# Mutating a minibinder against an archaeal peroxiredoxin

The target was a peroxiredoxin from Archaea.

Target sequence: MGEKGISIVISTGTEEKMVMLGVLSQTAVNLGMPLRVFITGTAIPLFLKDGYTKQPVVPAGFEGFMKELREGLIKVKFQGWHELLQNSVKDGDAKVYACSLMSSALNLQKKDFDPIVEDIVGATNFMIQSAENQIIML

Starting minibinder: ESPYERRFKQARKNTRAHKEILRAAEAEVKADPKPSPAALERLEDARRNFYLRRKEKQKSFIAFMKDLFARQ

The two are predicted to dock like this:
């Protein structure tokens, strides 16, 4: 079936980008939309085994702001981006892929990734899967 | 918990259940180099049923969100 969905490319592993990944993923699957996620760039380390427990990228000069953001997210009881994405995979037509170029450059195999990552694919494969989708770049 | 939220949560549960059925049908076909016509039909039925449950979830989610907005 050629149904319209959402494709999300996540290339920056900062806290606020990961928050948006989680929120948009859960919203898409709640709306019954197919979801396809493509992990590249500085988001890659957060998707290695246990990577979600590691600190996201902190831009130079933003250490204080990112601390305040994290504390604020805890205060409002934000569920967490990894849990939201896991639930999206459980609850909907959602698949998460790692970029083959970045994986090759870093000598990563599928076994090195968090189980949430279904496979390592190239951009061509991802764009074909995304043919009917809105594409969001994070 | 409103009736709208309850319906949405039930639709989400139903969708998850049908995803498990789809995963099983996919595994059956993947495990067989020459899947039978019956196995392929079970896979196609599971795909269709999963699609239908996702559309029911969409409708229930929109109804739930509209109710929440009307209460503001």
């Amino acid at each position: 079936m050629g149904e319209k969905g959402i494709s999300i490319v996540i290339s920056t592993g900062t806290e606020e980008k990961m928050v948006m990944l989680g929120v948009l993923s859960q919203t898409a699957v709640n709306l019954g939309m197919p979801l396809r996620v493509f992990i590249t760039g500085t988001a890659i380390p957060l998707f290695l085994k246990d990577g979600y427990t590691k600190q996201p990228v902190v831009p130079a000069g933003f250490e204080g702001f990112m601390k305040e953001l994290r504390e604020g997210l805890i205060k409002v009881k934000f569920q967490g981006w990894h849990e939201l994405l896991q639930n999206s995979v459980k609850d909907g037509d959602a698949k998460v892929y790692a970029c083959s170029l970045m994986s090759s450059a870093l000598n990563l195999q599928k076994k090195d990734f968090d189980p949430i990552v279904e496979d390592i694919v190239g951009a061509t494969n991802f764009m074909i899967q995304s043919a009917e989708n809105q594409i969001i770049m994070l | 918990e409103s009736p709208y939220e309850r319906r949405f949560k039930q639709a989400r549960k139903n969708t998850r259940a049908h995803k498990e059925i789809l995963r099983a049908a996919e595994a059956e076909v993947k495990a067989d180099p020459k899947p039978s016509p019956a196995a392929l039909e079970r896979l196609e039925d599971a795909r269709r049923n999963f699609y239908l449950r996702r559309k029911e979830k969409q409708k229930s989610f929109i109804a739930f969100m509209k109710d929440l907005f009307a209460r503001q």

No experiment stands behind the structures or binding outcomes here; all are computed predictions.

## 1. R16N

Bearing the R16N substitution, the binder was predicted to bind less strongly than the starting design, which remained the parent sequence (the best design so far). Arg16, on the binder's first helix, had formed a salt bridge with target Asp91. Asparagine is shorter and neutral, so losing that charge pair was the likely cost, although the variant could not be placed reliably on the target.

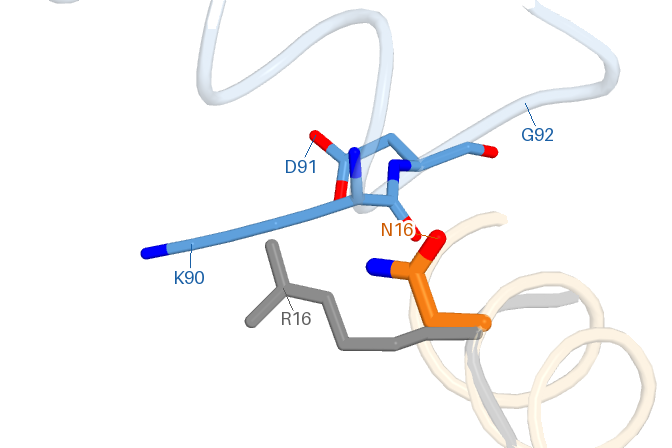
R16N laid onto the parent's pose, with the old side chain gray, the new one orange, and target Lys90, Asp91 and Gly92 blue. These views use one predicted model apiece and draw its polar contacts as dashes; the text goes by what most predictions agree on, which may be fewer bonds.

## 2. Q58W

What Q58W did to predicted binding was weaken it, and it was dropped. Gln58, on the binder's second helix, had rested against target Leu31 and hydrogen-bonded to its backbone. No dependable binding mode emerged with tryptophan, whose large ring may not have fitted so close to the target's main chain.

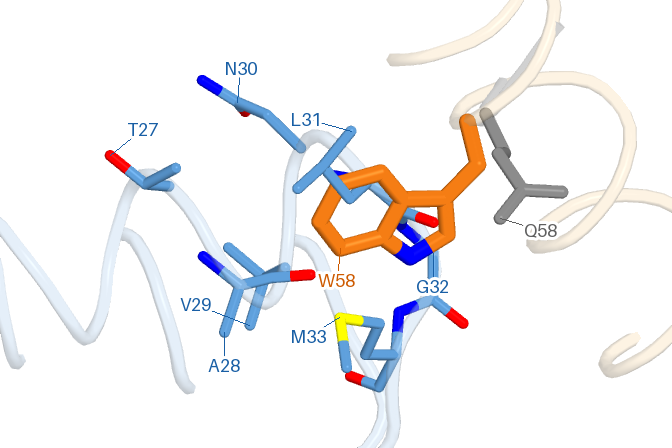
Q58W overlaid on the parent's pose, beside target residues Thr27 through Met33.

## 3. F61V

F61V on the binder sent predicted binding down relative to the parent sequence. Phe61, on the second helix, had covered Asn30 and Leu31 of a target helix. The variant's position was uncertain, but valine probably could not reach as far, and its branched side chain is less suited to a helix.

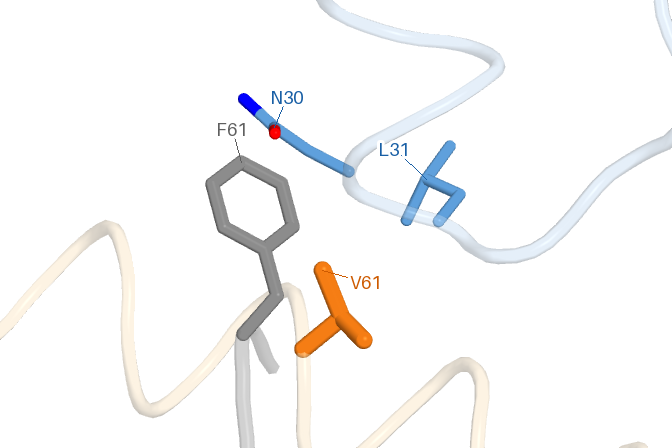
F61V next to target Asn30 and Leu31.

## 4. F8P

F8P seemed to hurt binding in the predictions and was set aside. Binder Phe8 had reached from the first helix to target Asn30, and the variant gave no trustworthy complex. Proline removes both the aromatic ring and a backbone hydrogen-bond donor, so it may have disturbed the helix as well as the contact.

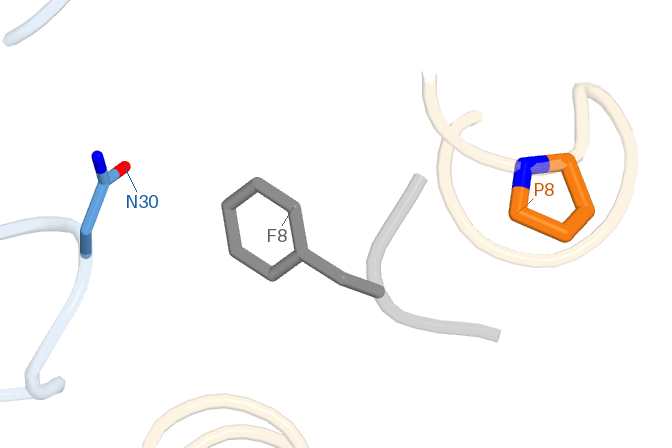
F8P superimposed on the parent's pose, near target Asn30.

## 5. F8Y/Y51R

With F8Y/Y51R, modelled binding came out weaker than for the parent sequence. Binder Phe8 had touched target Asn30, while Tyr51 on the second helix had lain against target Met1 and Glu3. One mutation added a hydroxyl and the other traded a ring for a flexible, charged chain. With no reliable pose and neither tested alone, the blame could not be assigned.

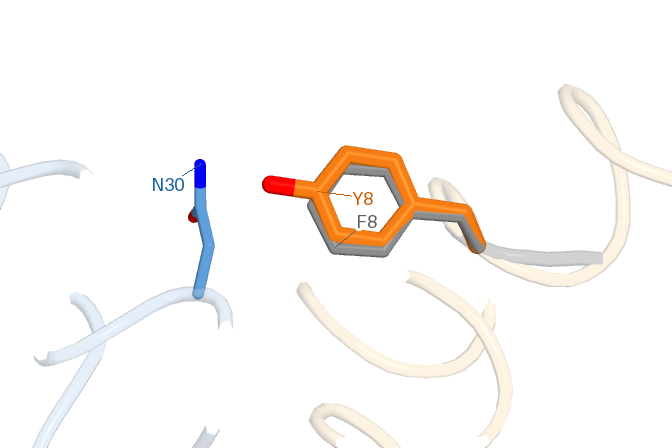
F8Y laid onto the parent's pose, beside target Asn30.

## 6. F50S

Carrying F50S, the binder was expected to hold the target less strongly. Phe50, on the second helix, had sat against the target loop at Gly92 and Asp93. Glycine leaves backbone exposed for a flat ring to cover, and serine was presumably too small for that job. Its own contacts could not be established.

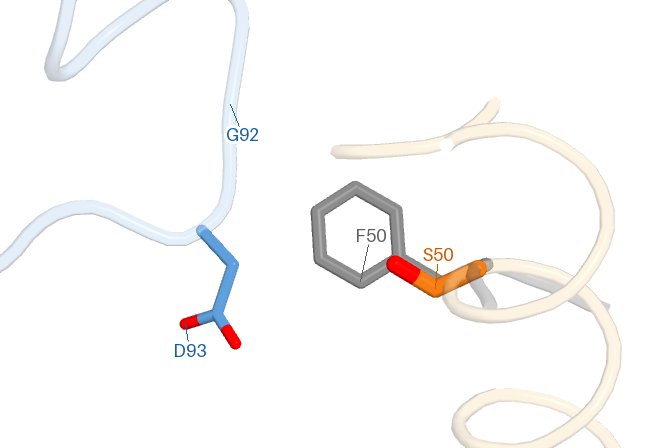
F50S overlaid on the parent's pose at target Gly92 and Asp93.

## 7. F50V

The computed effect of F50V was to weaken binding, so the binder kept Phe50. The variant had no well-defined placement. Because valine is still hydrophobic, the result suggested that greasiness alone was not enough at target Gly92 and Asp93, and that the ring's reach or shape mattered.

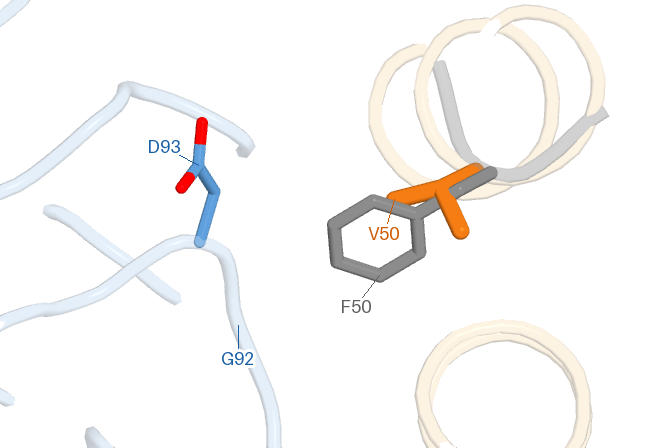
F50V superimposed on the parent's pose at target Gly92 and Asp93.

## 8. F61Y

F61Y on the binder sent predicted binding far up, and this variant became the parent sequence. Tyr61 lay against target Asn30 and Leu31, just as phenylalanine had. A hydroxyl might suit the partly polar surroundings of an asparagine, but no new hydrogen bond appeared, and the contacts did not explain so large a gain.

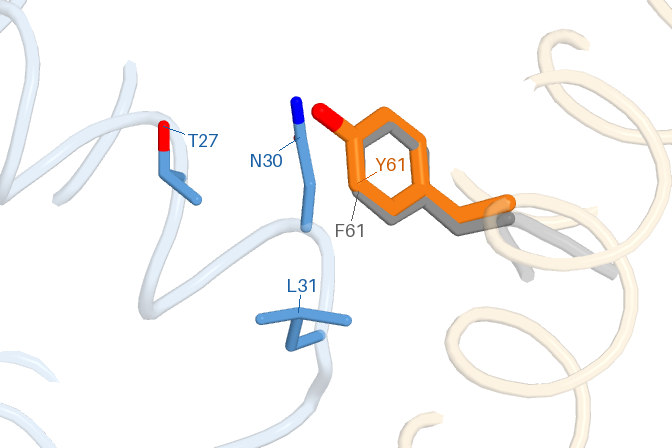
F61Y with target Thr27, Asn30 and Leu31.

## 9. F50Y/Y51Q

F50Y/Y51Q appeared to hurt predicted binding badly and was discarded. In the parent sequence, Phe50 met target Gly92 and Asp93, and Tyr51 met target Glu3. The variant could not be positioned with confidence. An extra hydroxyl against the loop, the loss of the neighboring ring, or both could have been responsible.

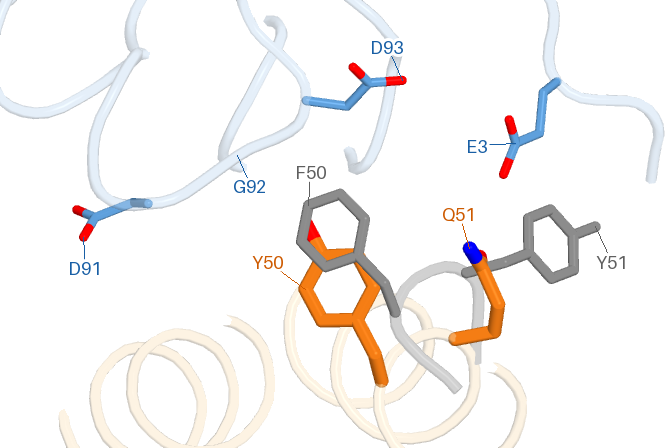
F50Y/Y51Q near target Glu3, Asp91, Gly92 and Asp93.

## 10. K57Y

With K57Y, computed binding came out stronger than for the parent sequence, and the mutation was carried forward. Lys57, on the binder's second helix, had hydrogen-bonded to the backbone of target Val29 and Asp91 and leaned on Asn30. Tyr57 instead packed against target Val29 and Asn30 and hydrogen-bonded to Asn30. A rigid ring offering both surface and a polar group apparently outweighed the lost backbone bonds.

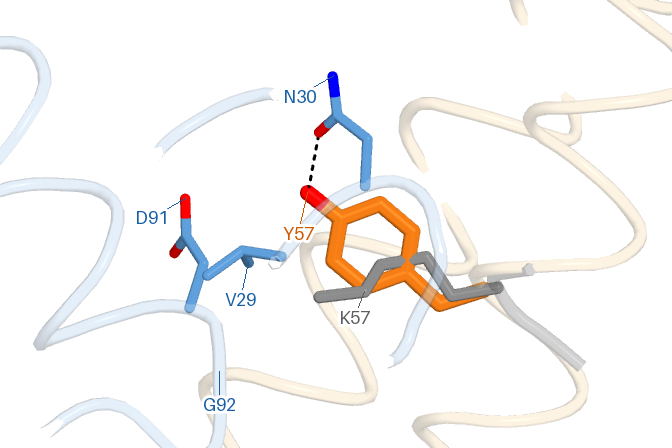
K57Y among target Val29, Asn30, Asp91 and Gly92.

## 11. F8I/Y61F

Bearing F8I/Y61F, the binder was predicted to bind far less strongly. Binder Phe8 and Tyr61 had both contacted target Asn30, with Tyr61 also on Leu31, and the variant's contacts were unresolved. Undoing the mutation from trial 8 plausibly accounted for much of the drop, but losing the ring at position 8 could have contributed.

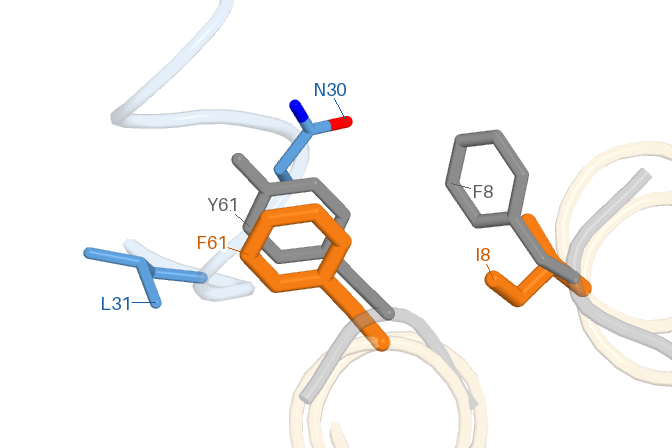
F8I/Y61F beside target Asn30 and Leu31.

## 12. Y61H

What Y61H did to modelled binding was weaken it greatly, leaving no credible pose. Histidine is aromatic and polar, but it is smaller than tyrosine and may have covered target Asn30 and Leu31 poorly. Together with the valine and phenylalanine results, this suggested that binder position 61 benefited from both the six-membered ring and its hydroxyl.

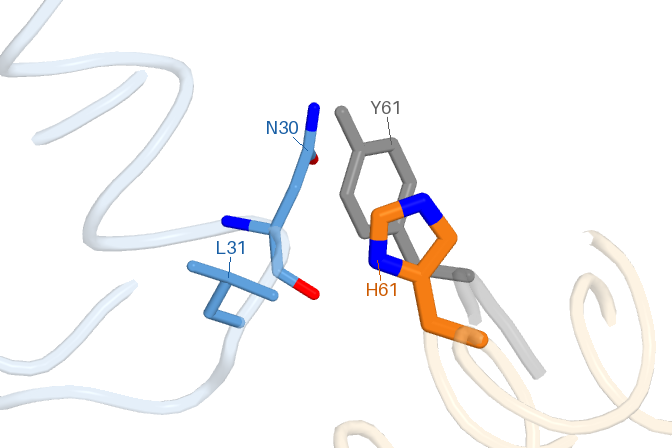
Y61H next to target Asn30 and Leu31.

## 13. R54T/Y61F

R54T/Y61F put predicted binding far below that of the parent sequence. Arg54, on the binder's second helix, had made a salt bridge with target Glu3, a hydrogen bond to the Gly32 backbone and a contact with Asp93. Threonine seemed unlikely to span those loops, though the bound arrangement was unclear. Since binder Tyr61 also lost its hydroxyl beside target Asn30 and Leu31, the cost of R54T alone remained unknown.

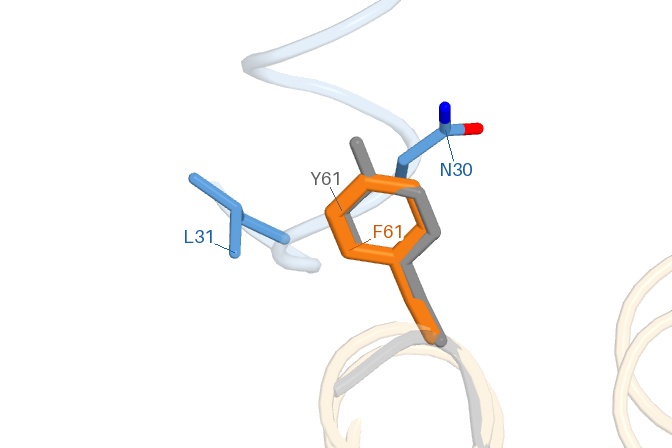
Y61F laid onto the parent's pose, with target Asn30 and Leu31.

## 14. Q58G/F69A

Q58G/F69A seemed to help binding in the predictions, and both mutations joined the parent sequence. Binder Gly58 gave up glutamine's hydrogen bond to the target Leu31 backbone and only grazed Asn30, Leu31 and Gly32. Position 69, late in the second helix, had no consistent target contact as either residue.

Elsewhere, binder Arg54 gained packing against target Gly32, and binder Lys55 gained a hydrogen bond to that glycine's backbone. Removing a side chain may have let the helix settle closer, which would fit the tryptophan result in trial 2, but neither mutation was tested separately.

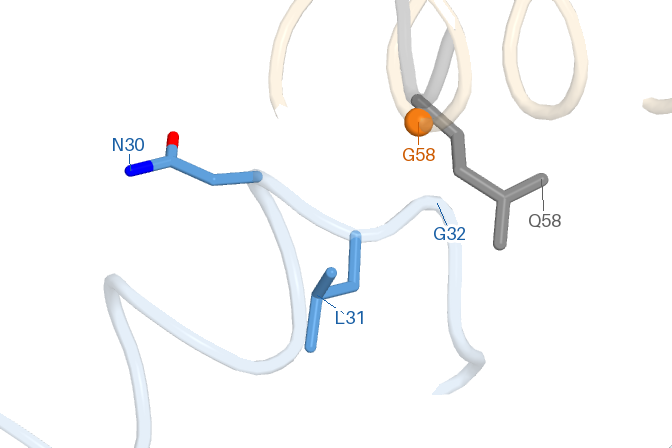
Q58G facing target Asn30, Leu31 and Gly32.

## 15. R16L

With R16L, predicted binding came out weaker than for the parent sequence. Binder Arg16 had paired with target Asp91 while lying against the similarly charged Lys90. Leucine kept the Lys90 contact but lost the salt bridge, and binder Arg12 also came off Asp91. As with asparagine, a neutral residue fell short, suggesting that the charge pair was worth more than relief from the nearby repulsion.

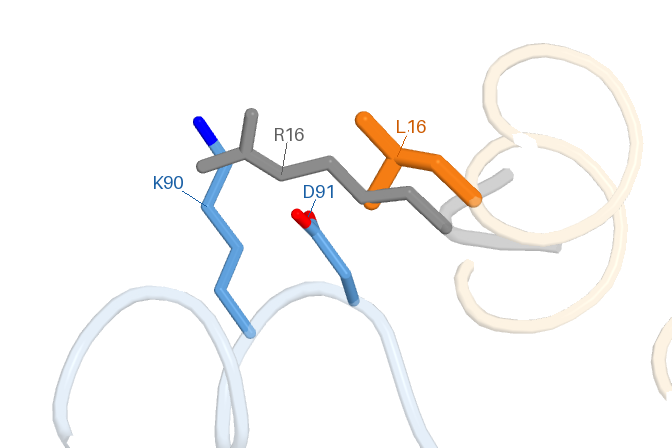
R16L beside target Lys90 and Asp91.

## 16. F50Y/Y57S

Carrying F50Y/Y57S, the binder was computed to bind less strongly, and the pair was dropped. Binder Tyr50 exchanged packing against target Gly92 and Asp93 for a hydrogen bond to the Asp93 backbone. Binder Ser57 merely brushed target Asn30, losing tyrosine's hydrogen bond and its contact with Val29.

Binder Lys19 gained a hydrogen bond to the target Lys90 backbone, and binder Lys55 gained packing against target Glu3. However, binder Arg12 and Arg54 no longer packed against target Asp91 and Gly32, respectively. The new contacts apparently did not repay the lost ones, though each mutation's share was unclear.

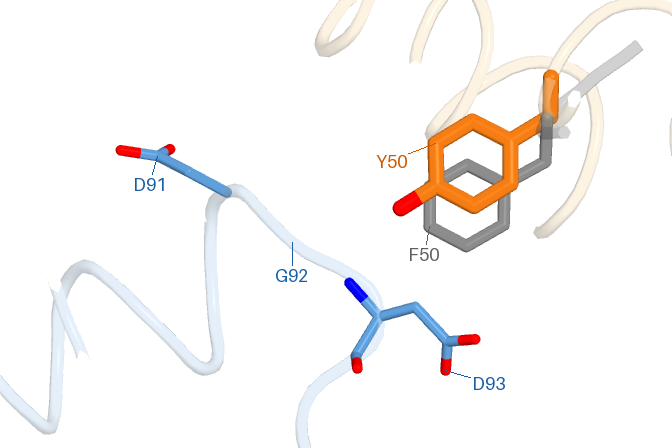
F50Y at target Asp91, Gly92 and Asp93.

## 17. Y51F

What Y51F did to predicted binding was leave it about as it was, so the parent sequence kept Tyr51. Phenylalanine preserved the contact with target Glu3 and added one with Met1. The hydroxyl therefore looked dispensable here, unlike at binder position 61.

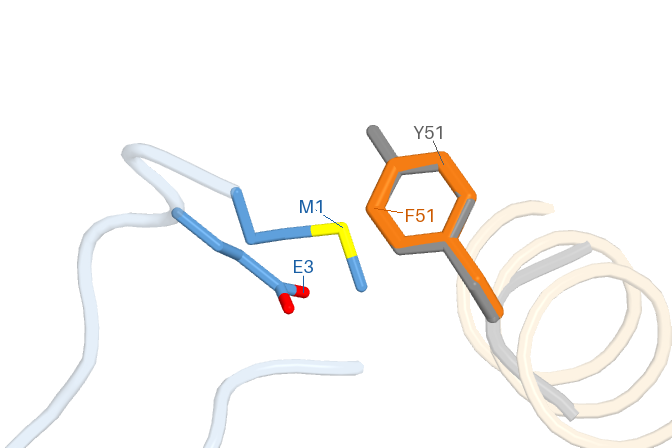
Y51F near target Met1 and Glu3.

## 18. Y57W

Y57W on the binder left modelled binding roughly flat against the parent sequence and was not adopted. Trp57 kept the packing against target Val29 and Asn30 and the hydrogen bond to Asn30. It also reached target Asp91, while binder Arg12 lost its contact there. Either large aromatic with a hydrogen-bonding group seemed to serve.

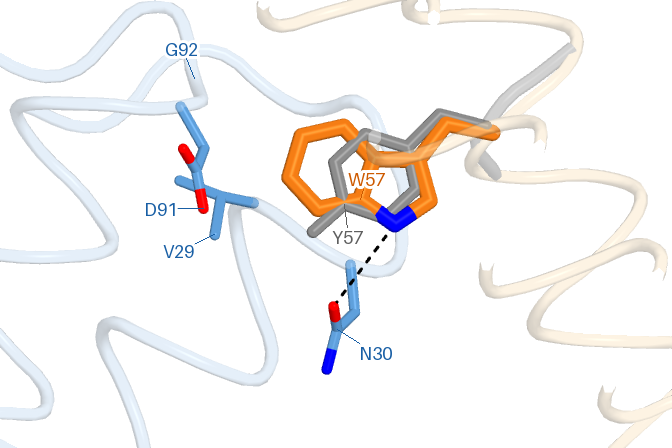
Y57W among target Val29, Asn30, Asp91 and Gly92.

## The best design and what this target wants

The best design was the trial 14 variant, which carried K57Y/Q58G/F61Y/F69A and was predicted to bind far better than the start, with a confidently modelled interface.

Final sequence: ESPYERRFKQARKNTRAHKEILRAAEAEVKADPKPSPAALERLEDARRNFYLRRKEYGKSYIAFMKDLAARQ

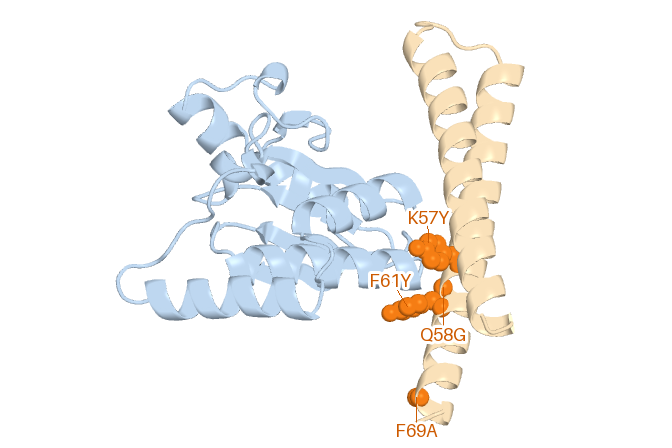
The whole final complex, with the target pale blue, the binder pale orange and the side chains that differ from the start as orange spheres.

The predictions favored aromatic residues with polar groups against the target helix at Val29, Asn30 and Leu31. Tyrosine was the clear preference at binder position 61, while tyrosine or tryptophan suited position 57. Binder Phe8 and Ile62 completed this patch. Glycine at binder position 58 was favored in combination with Ala69.

At the target's loops, the preferred binder residues were phenylalanine at position 50, over Gly92 and Asp93, and tyrosine or phenylalanine at position 51, against Glu3. Long, positive side chains surrounded these rings: binder Arg16 paired with target Asp91, binder Arg54 and Lys55 engaged target Glu3 and the Gly32 backbone, and binder Lys19 reached the backbone of target Val89 and Gly92. Of those four, only Arg16 was tested on its own.

The binder changes that the predictions disfavored were proline at position 8, neutral replacements for Arg16, small side chains at position 50, tryptophan at position 58, and every alternative tried to tyrosine at position 61.